User: The target is an ASCH domain-containing protein from Hymenobacter.

Target sequence: MNSLDKVRSWVEMGKQIGKAVRCERGEQPAWLSVGIQKWEGTYKLYISEIREADMTAEKFIRNDLLSYASFEKLLDAYPGQTVPIEELAPLKGQRLFNPRFKDYLYE

Starting nanobody sequence: DVQLQESGGGLVQAGGSLRLSCAASGSVPFGIAVGWWRQAPGKEREFVARIFFDDFIELADSVKGRFTISIDSAENTLALQMNRLKPEDTAVYYCFALFLKSYWGQGTQVTVSS

Expert: The structures and effects described here are computed predictions, plausible but unverified by measurement.

User: Numbering each chain sequentially, take the binder variant F30Q+F53L. F30 in CDR1 grazes target Q94 and R95, while F53 in CDR2 rests against target K19, A20, L91 and L96. Is predicted binding stronger or weaker?

Expert: Stronger, so this becomes the current lead. Q30 lies against target Q94 and R95, and both Q30 and the binder's G31 backbone gain hydrogen bonds to the R95 backbone. L53 keeps target A20, L91 and L96. Binder P29 loses target R95, and binder I32 loses target W31. The new bonds may anchor CDR1, but neither replacement can be credited alone.

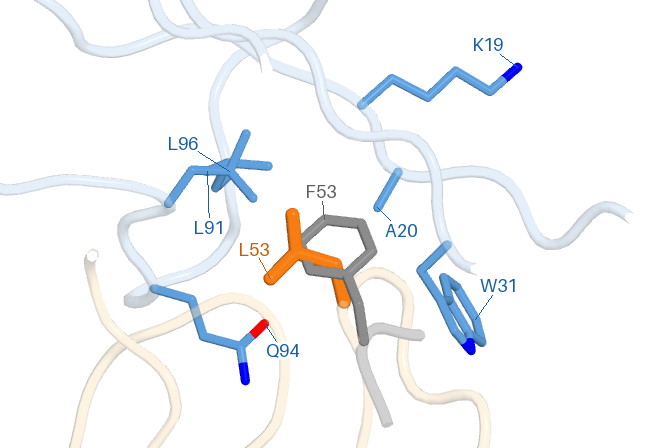
F53L near target K19, A20, L91 and L96, with the old side chain gray, the new one orange and target residues blue. Throughout, dashed lines are the polar contacts of just the one model drawn; the description keeps to bonds found in a majority of the models.

User: Binder F56 in CDR2 lies against target R22 and W31. Is F56R predicted to bind more tightly than the current lead?

Expert: No; predicted binding is far weaker, and the complex has no reliable arrangement. Arginine probably sacrifices aromatic packing while bringing a positive charge up to target R22.

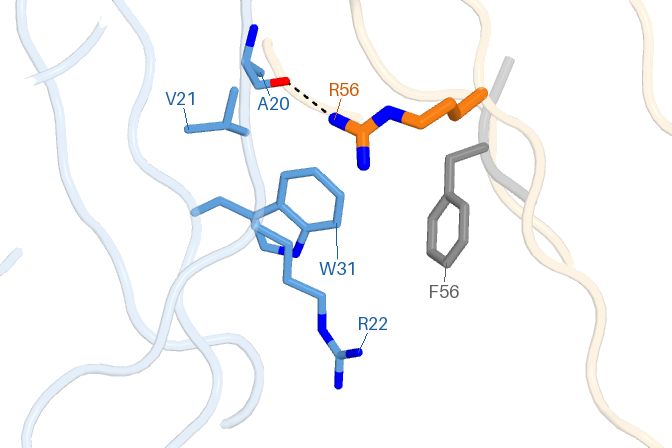
F56R beside target R22 and W31.

User: In CDR3, F96 contacts target M55 and T56, and Y103 skims target F101. Is F96L+Y103S likely to gain or lose affinity?

Expert: Likely to lose a great deal. The binder cannot be placed with confidence. Both positions give up an aromatic ring, and this variant cannot separate their effects.

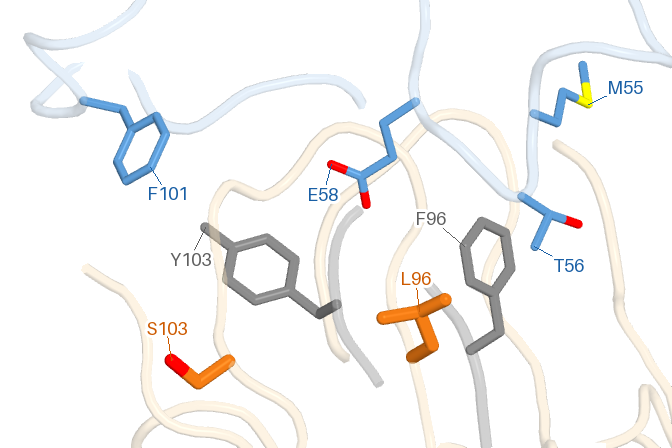
F96L+Y103S with target M55, T56, E58 and F101.

User: Does Y103N alone, changing the binder residue that skims target F101, improve or worsen predicted binding?

Expert: It worsens it sharply, leaving no dependable pose. So light a contact does not explain the loss; the tyrosine may instead support the shape of CDR3.

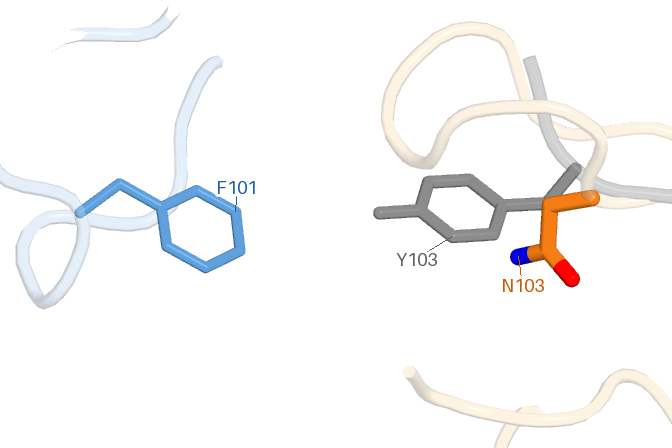
Y103N near target F101.

User: S102 in CDR3 sits against target E58, hydrogen bonding to it through backbone and side chain. In what direction, if any, would S102F move binding?

Expert: Steeply downward in the prediction, with the pose unresolved. Phenylalanine has no hydroxyl to offer and is probably too bulky for this polar spot.

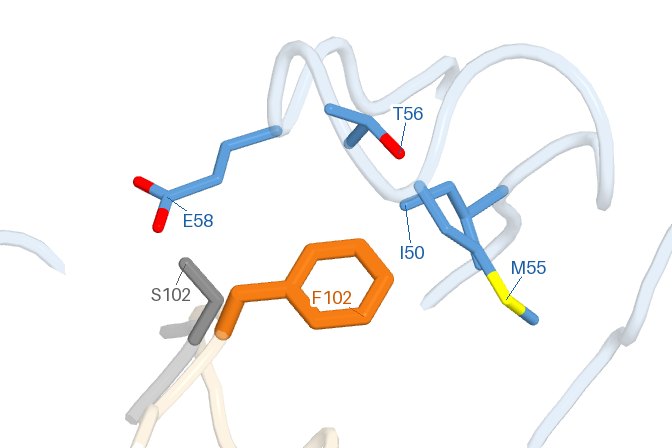
S102F with target I50, M55, T56 and E58.

User: G31 in CDR1 makes a backbone-to-backbone hydrogen bond with target R95. Which word fits G31V's predicted binding, stronger or weaker?

Expert: Weaker, by a wide margin. No trustworthy complex emerges. The bond may depend on a close approach or a backbone shape that glycine allows and valine resists.

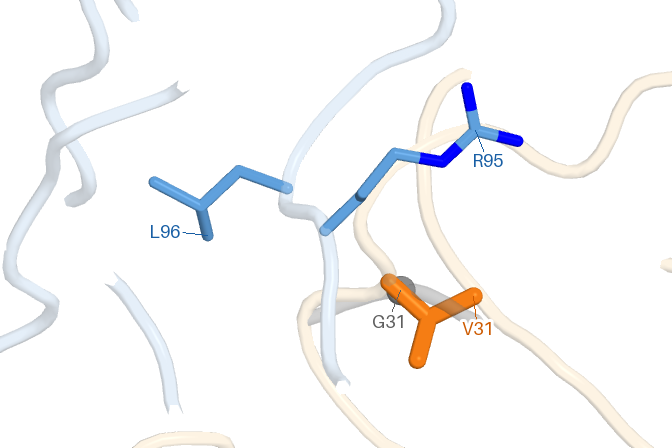
G31V laid onto the earlier design's pose, beside target R95 and L96.

User: L100 in CDR3 touches target Y46, F97, N98 and F101, and its backbone hydrogen bonds to target N63. Does L100F bind more tightly than the current lead?

Expert: Yes, it is predicted to bind more tightly and becomes the current lead. F100 keeps the backbone bond and meets target Y46, N63, F101 and Y104, giving up F97 and N98. Binder Q30 stops packing against target R95. The ring likely suits this aromatic patch better than leucine does.

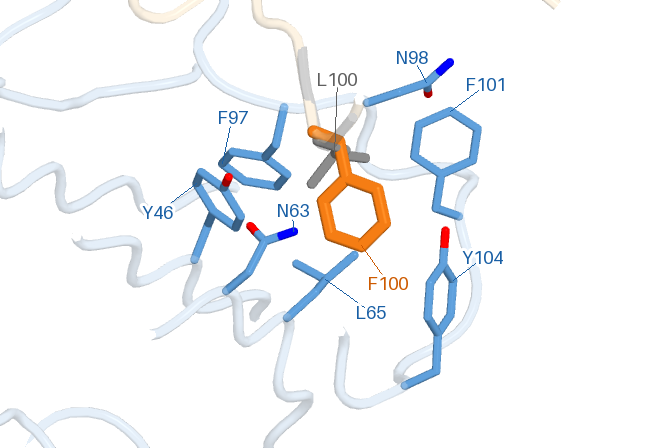
L100F among target Y46, N63, F97, F101 and Y104.

User: K101 in CDR3 only brushes target E58. Is K101R likely to gain or lose affinity?

Expert: Likely neither; affinity probably holds, and the current lead keeps K101. Arginine brushes target E58 just as lightly, while binder L53 loses a contact with target Q94. Either long, positive side chain seems to serve.

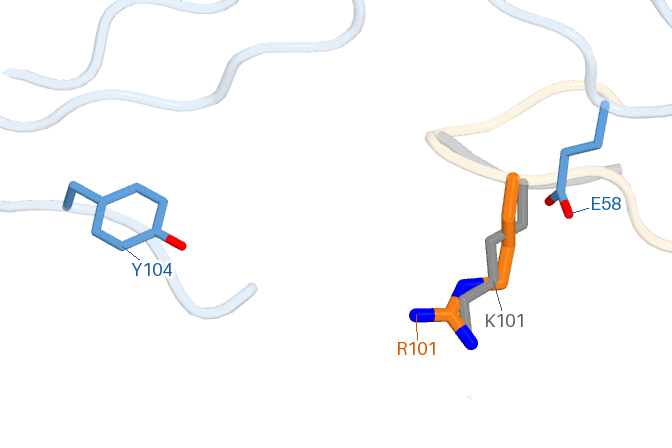
K101R near target E58 and Y104.

User: Does K101L, at that same light contact with target E58, improve or worsen binding?

Expert: It is predicted to worsen it greatly. Leucine actually makes fuller contact with target E58, but offers no charge to complement it. Since arginine is tolerated, positive charge, or at least polarity, probably matters more here than packing.

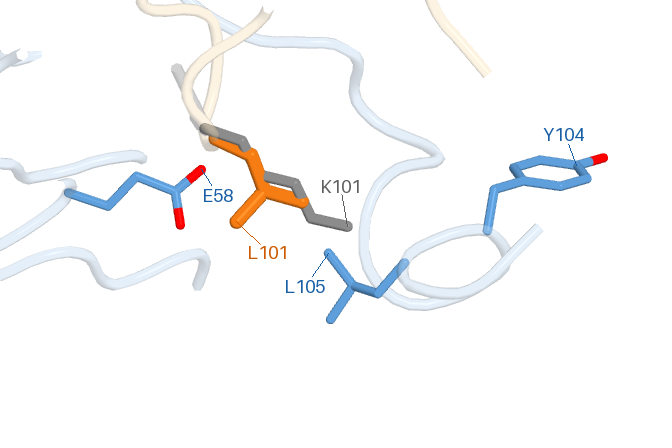
K101L with target E58, Y104 and L105.

User: Binder F100 contacts target Y46, N63, F101 and Y104, with a backbone bond to N63. Which way, if any, would F100P move binding?

Expert: Downward, as modelled. P100 touches only target F60. Binder Q30 regains packing with target R95, and binder I32 trades target S33 for F60 and L96. Those shifts apparently cannot make up for the lost aromatic contacts and hydrogen bond; proline has no backbone NH and also constrains the loop.

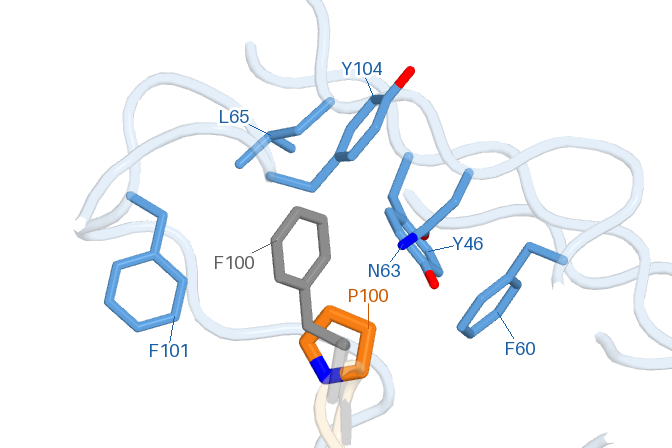
F100P with target Y46, F60, N63, F101 and Y104.

User: I32 in CDR1 rests against target S33. Is I32L's predicted binding stronger or weaker?

Expert: Stronger, and I32L joins the current lead. L32 contacts target W31 and M55 instead of S33. Moving the branch point farther from the backbone seems to let a side chain of the same size reach more hydrophobic partners.

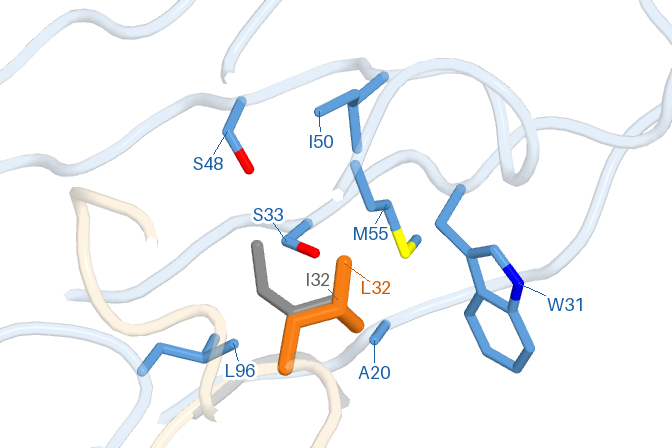
I32L among target W31, S33 and M55.

User: Binder L53 touches target A20, L91, Q94 and L96, while F99 in CDR3 lies along target R95, L96, F97, N98 and F101. Does L53I+F99V bind more tightly than the current lead?

Expert: No; predicted binding is much weaker, with no settled placement. Valine probably cannot cover the stretch that the ring spans, though isoleucine's different branching could also contribute.

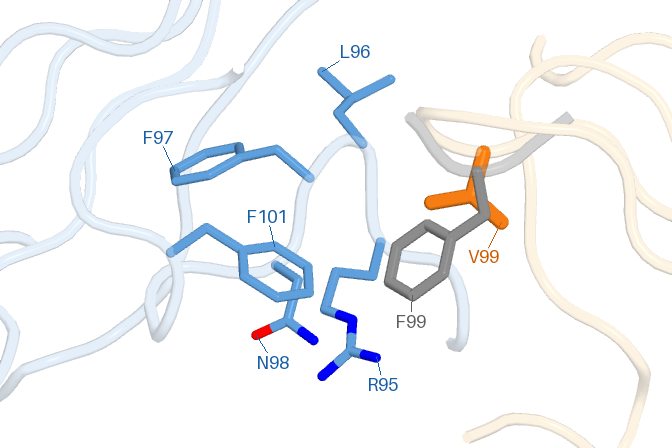
F99V beside target R95, L96, F97, N98 and F101.

User: Binder L32 meets target W31 and M55, and binder F99 covers target R95 through N98 and F101. Is L32F+F99M likely to gain or lose affinity?

Expert: Likely to lose heavily. The pose is too uncertain to assign contacts. A ring may crowd position 32, or flexible methionine may be a poor substitute for F99; either could be responsible.

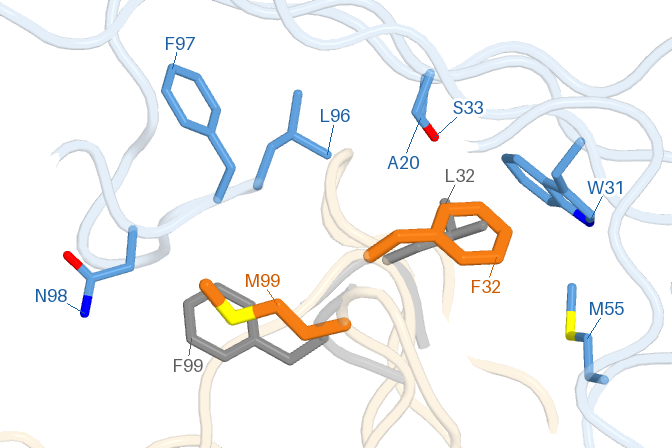
L32F+F99M with target W31, M55, L96, F97 and N98.

User: D54 in CDR2 leans on target W31. Does D54G improve or worsen binding?

Expert: Neither; it looks neutral in the prediction, and the current lead keeps D54. Glycine makes no consistent contact with the target, suggesting that the aspartate's contact adds little.

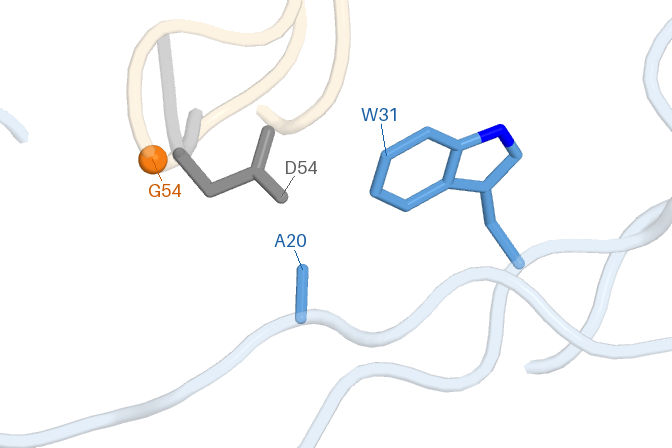
D54G near target A20 and W31.

User: L98 in CDR3 nestles against target I50, M55 and F60. In what direction, if any, would L98E move binding?

Expert: Far downward, by prediction, and no convincing pose remains. Pressing a charged carboxylate into this hydrophobic patch would likely strip away its water with nothing in return.

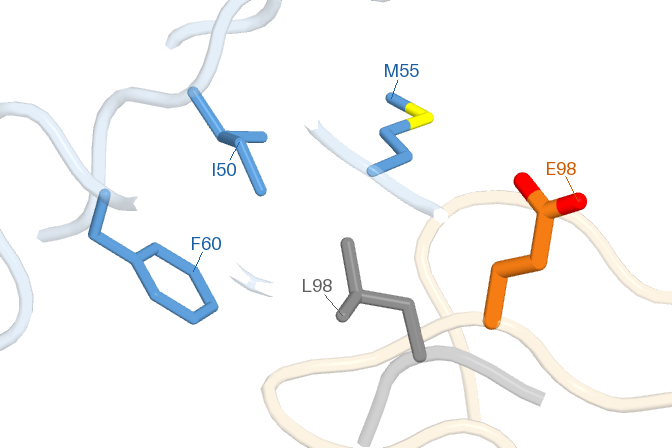
L98E among target I50, M55 and F60.

User: G31R+S102T changes the binder glycine bonded to target R95's backbone and the serine bonded to target E58. Is predicted binding stronger or weaker?

Expert: Much weaker, with the binder's position uncertain. Losing glycine is a plausible cause, given G31V. Threonine keeps a hydroxyl but adds a methyl group, and its own effect is not isolated.

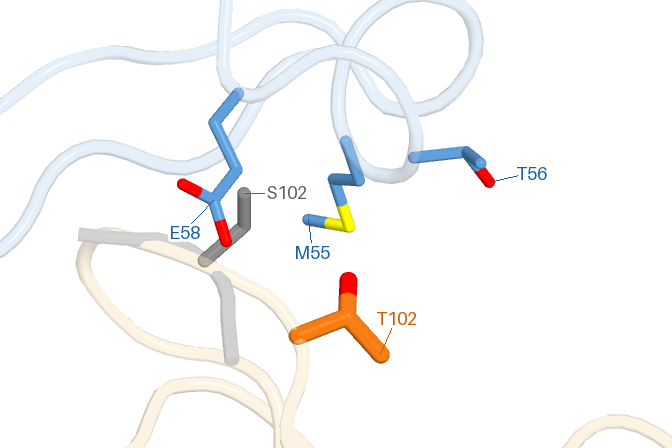
S102T beside target M55, T56 and E58.

User: Returning to binder F56, against target R22 and W31, does F56E bind more tightly than the current lead?

Expert: No; computed binding is far weaker, and no clear interface emerges. Glutamate could in principle pair with target R22, yet both charges fare badly here. The site probably favors a flat, hydrophobic ring against the arginine and tryptophan.

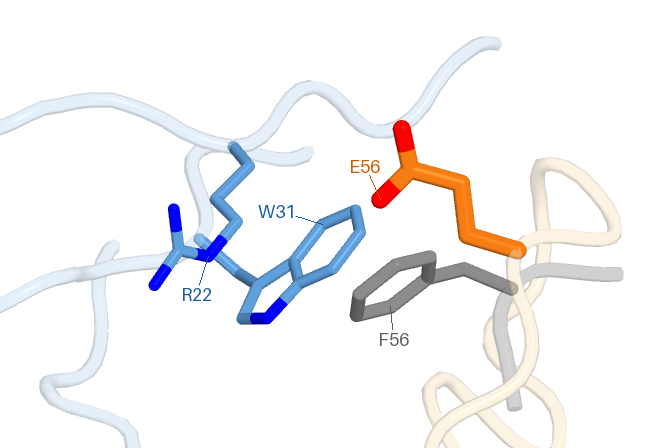
F56E beside target R22 and W31.

User: Is G31S, at the binder's backbone bond with target R95, likely to gain or lose affinity?

Expert: Likely to lose a lot, again without a reliable pose. Even a small side chain is poorly tolerated, which supports the idea that this position needs glycine's backbone freedom or minimal size.

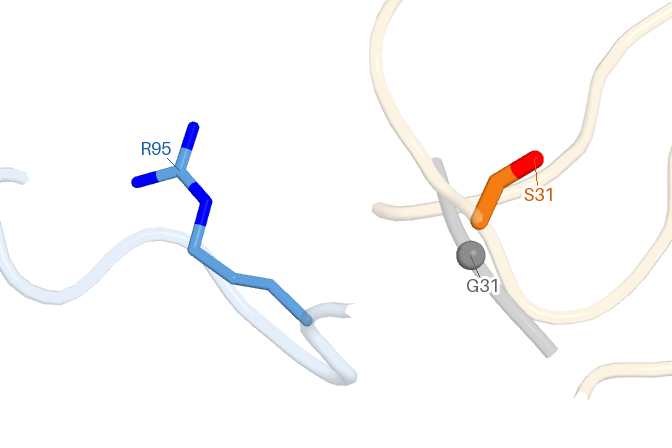
G31S next to target R95.

User: Binder L53 contacts target A20, L91, Q94 and L96. Binder F100 now contacts target Y46, N63 and F101, with its backbone bond to N63. Does L53M+F100W improve or worsen binding?

Expert: It worsens predicted binding, so the current lead stands. M53 loses target L91, while W100 keeps the existing contacts and adds target L65 and Y104. Touching more residues need not mean a better fit, though either replacement could account for the loss.

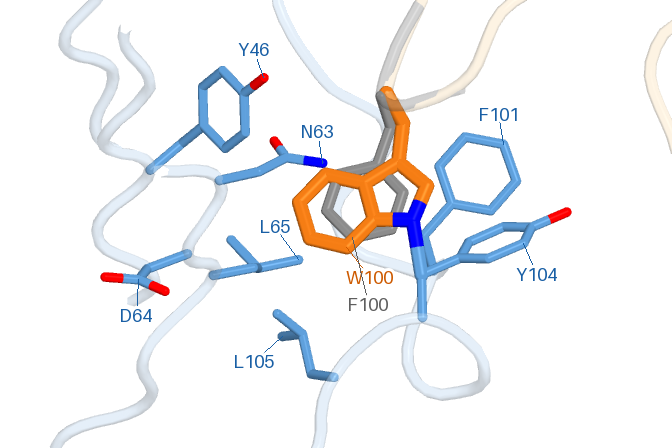
F100W among target Y46, N63, L65, F101 and Y104.

User: Which design comes out best overall, and what does this target want from a binder?

Expert: The best is F30Q+I32L+F53L+L100F, predicted to bind far better than the starting nanobody, with a confidently modelled interface.

Its sequence: DVQLQESGGGLVQAGGSLRLSCAASGSVPQGLAVGWWRQAPGKEREFVARIFLDDFIELADSVKGRFTISIDSAENTLALQMNRLKPEDTAVYYCFALFFKSYWGQGTQVTVSS

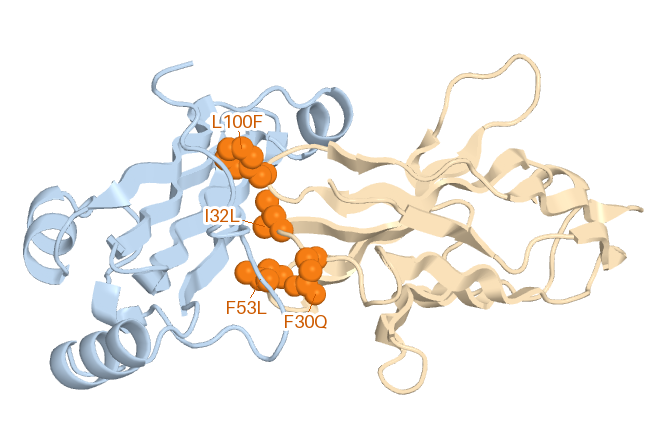
The whole final complex, with the target pale blue, the binder pale orange and side chains that differ from the start as orange spheres.

The predictions favor well-fitted hydrophobic side chains supported by hydrogen bonds. In CDR3, that means L98 against target I50, M55 and F60, F99 along target R95 through N98, and F100 by target Y46 and F101, with its backbone bonded to target N63. Near target E58, they favor a small hydrogen-bonding serine at binder position 102 and lysine or arginine at 101.

In CDR1, the favored arrangement has Q30 and G31 bonded to the backbone of target R95, and L32 reaching target W31 and M55. In CDR2, it has L53 by target A20, L91 and L96, and aromatic F56 against target R22 and W31, while binder D54 appears dispensable. Binder W37, F52, F96 and W104 gather around target M55 and T56, and binder R50 forms a salt bridge with target E52, although no variant isolates their contributions.

The predictions argue against adding a side chain at binder position 31, charge at 56 or 98, proline at 100, leucine at 101 or a bulky ring at 102. They also favor keeping Y103 despite its slight contact, and keeping the rings at 96 and 99, though the evidence for those two comes only from paired replacements.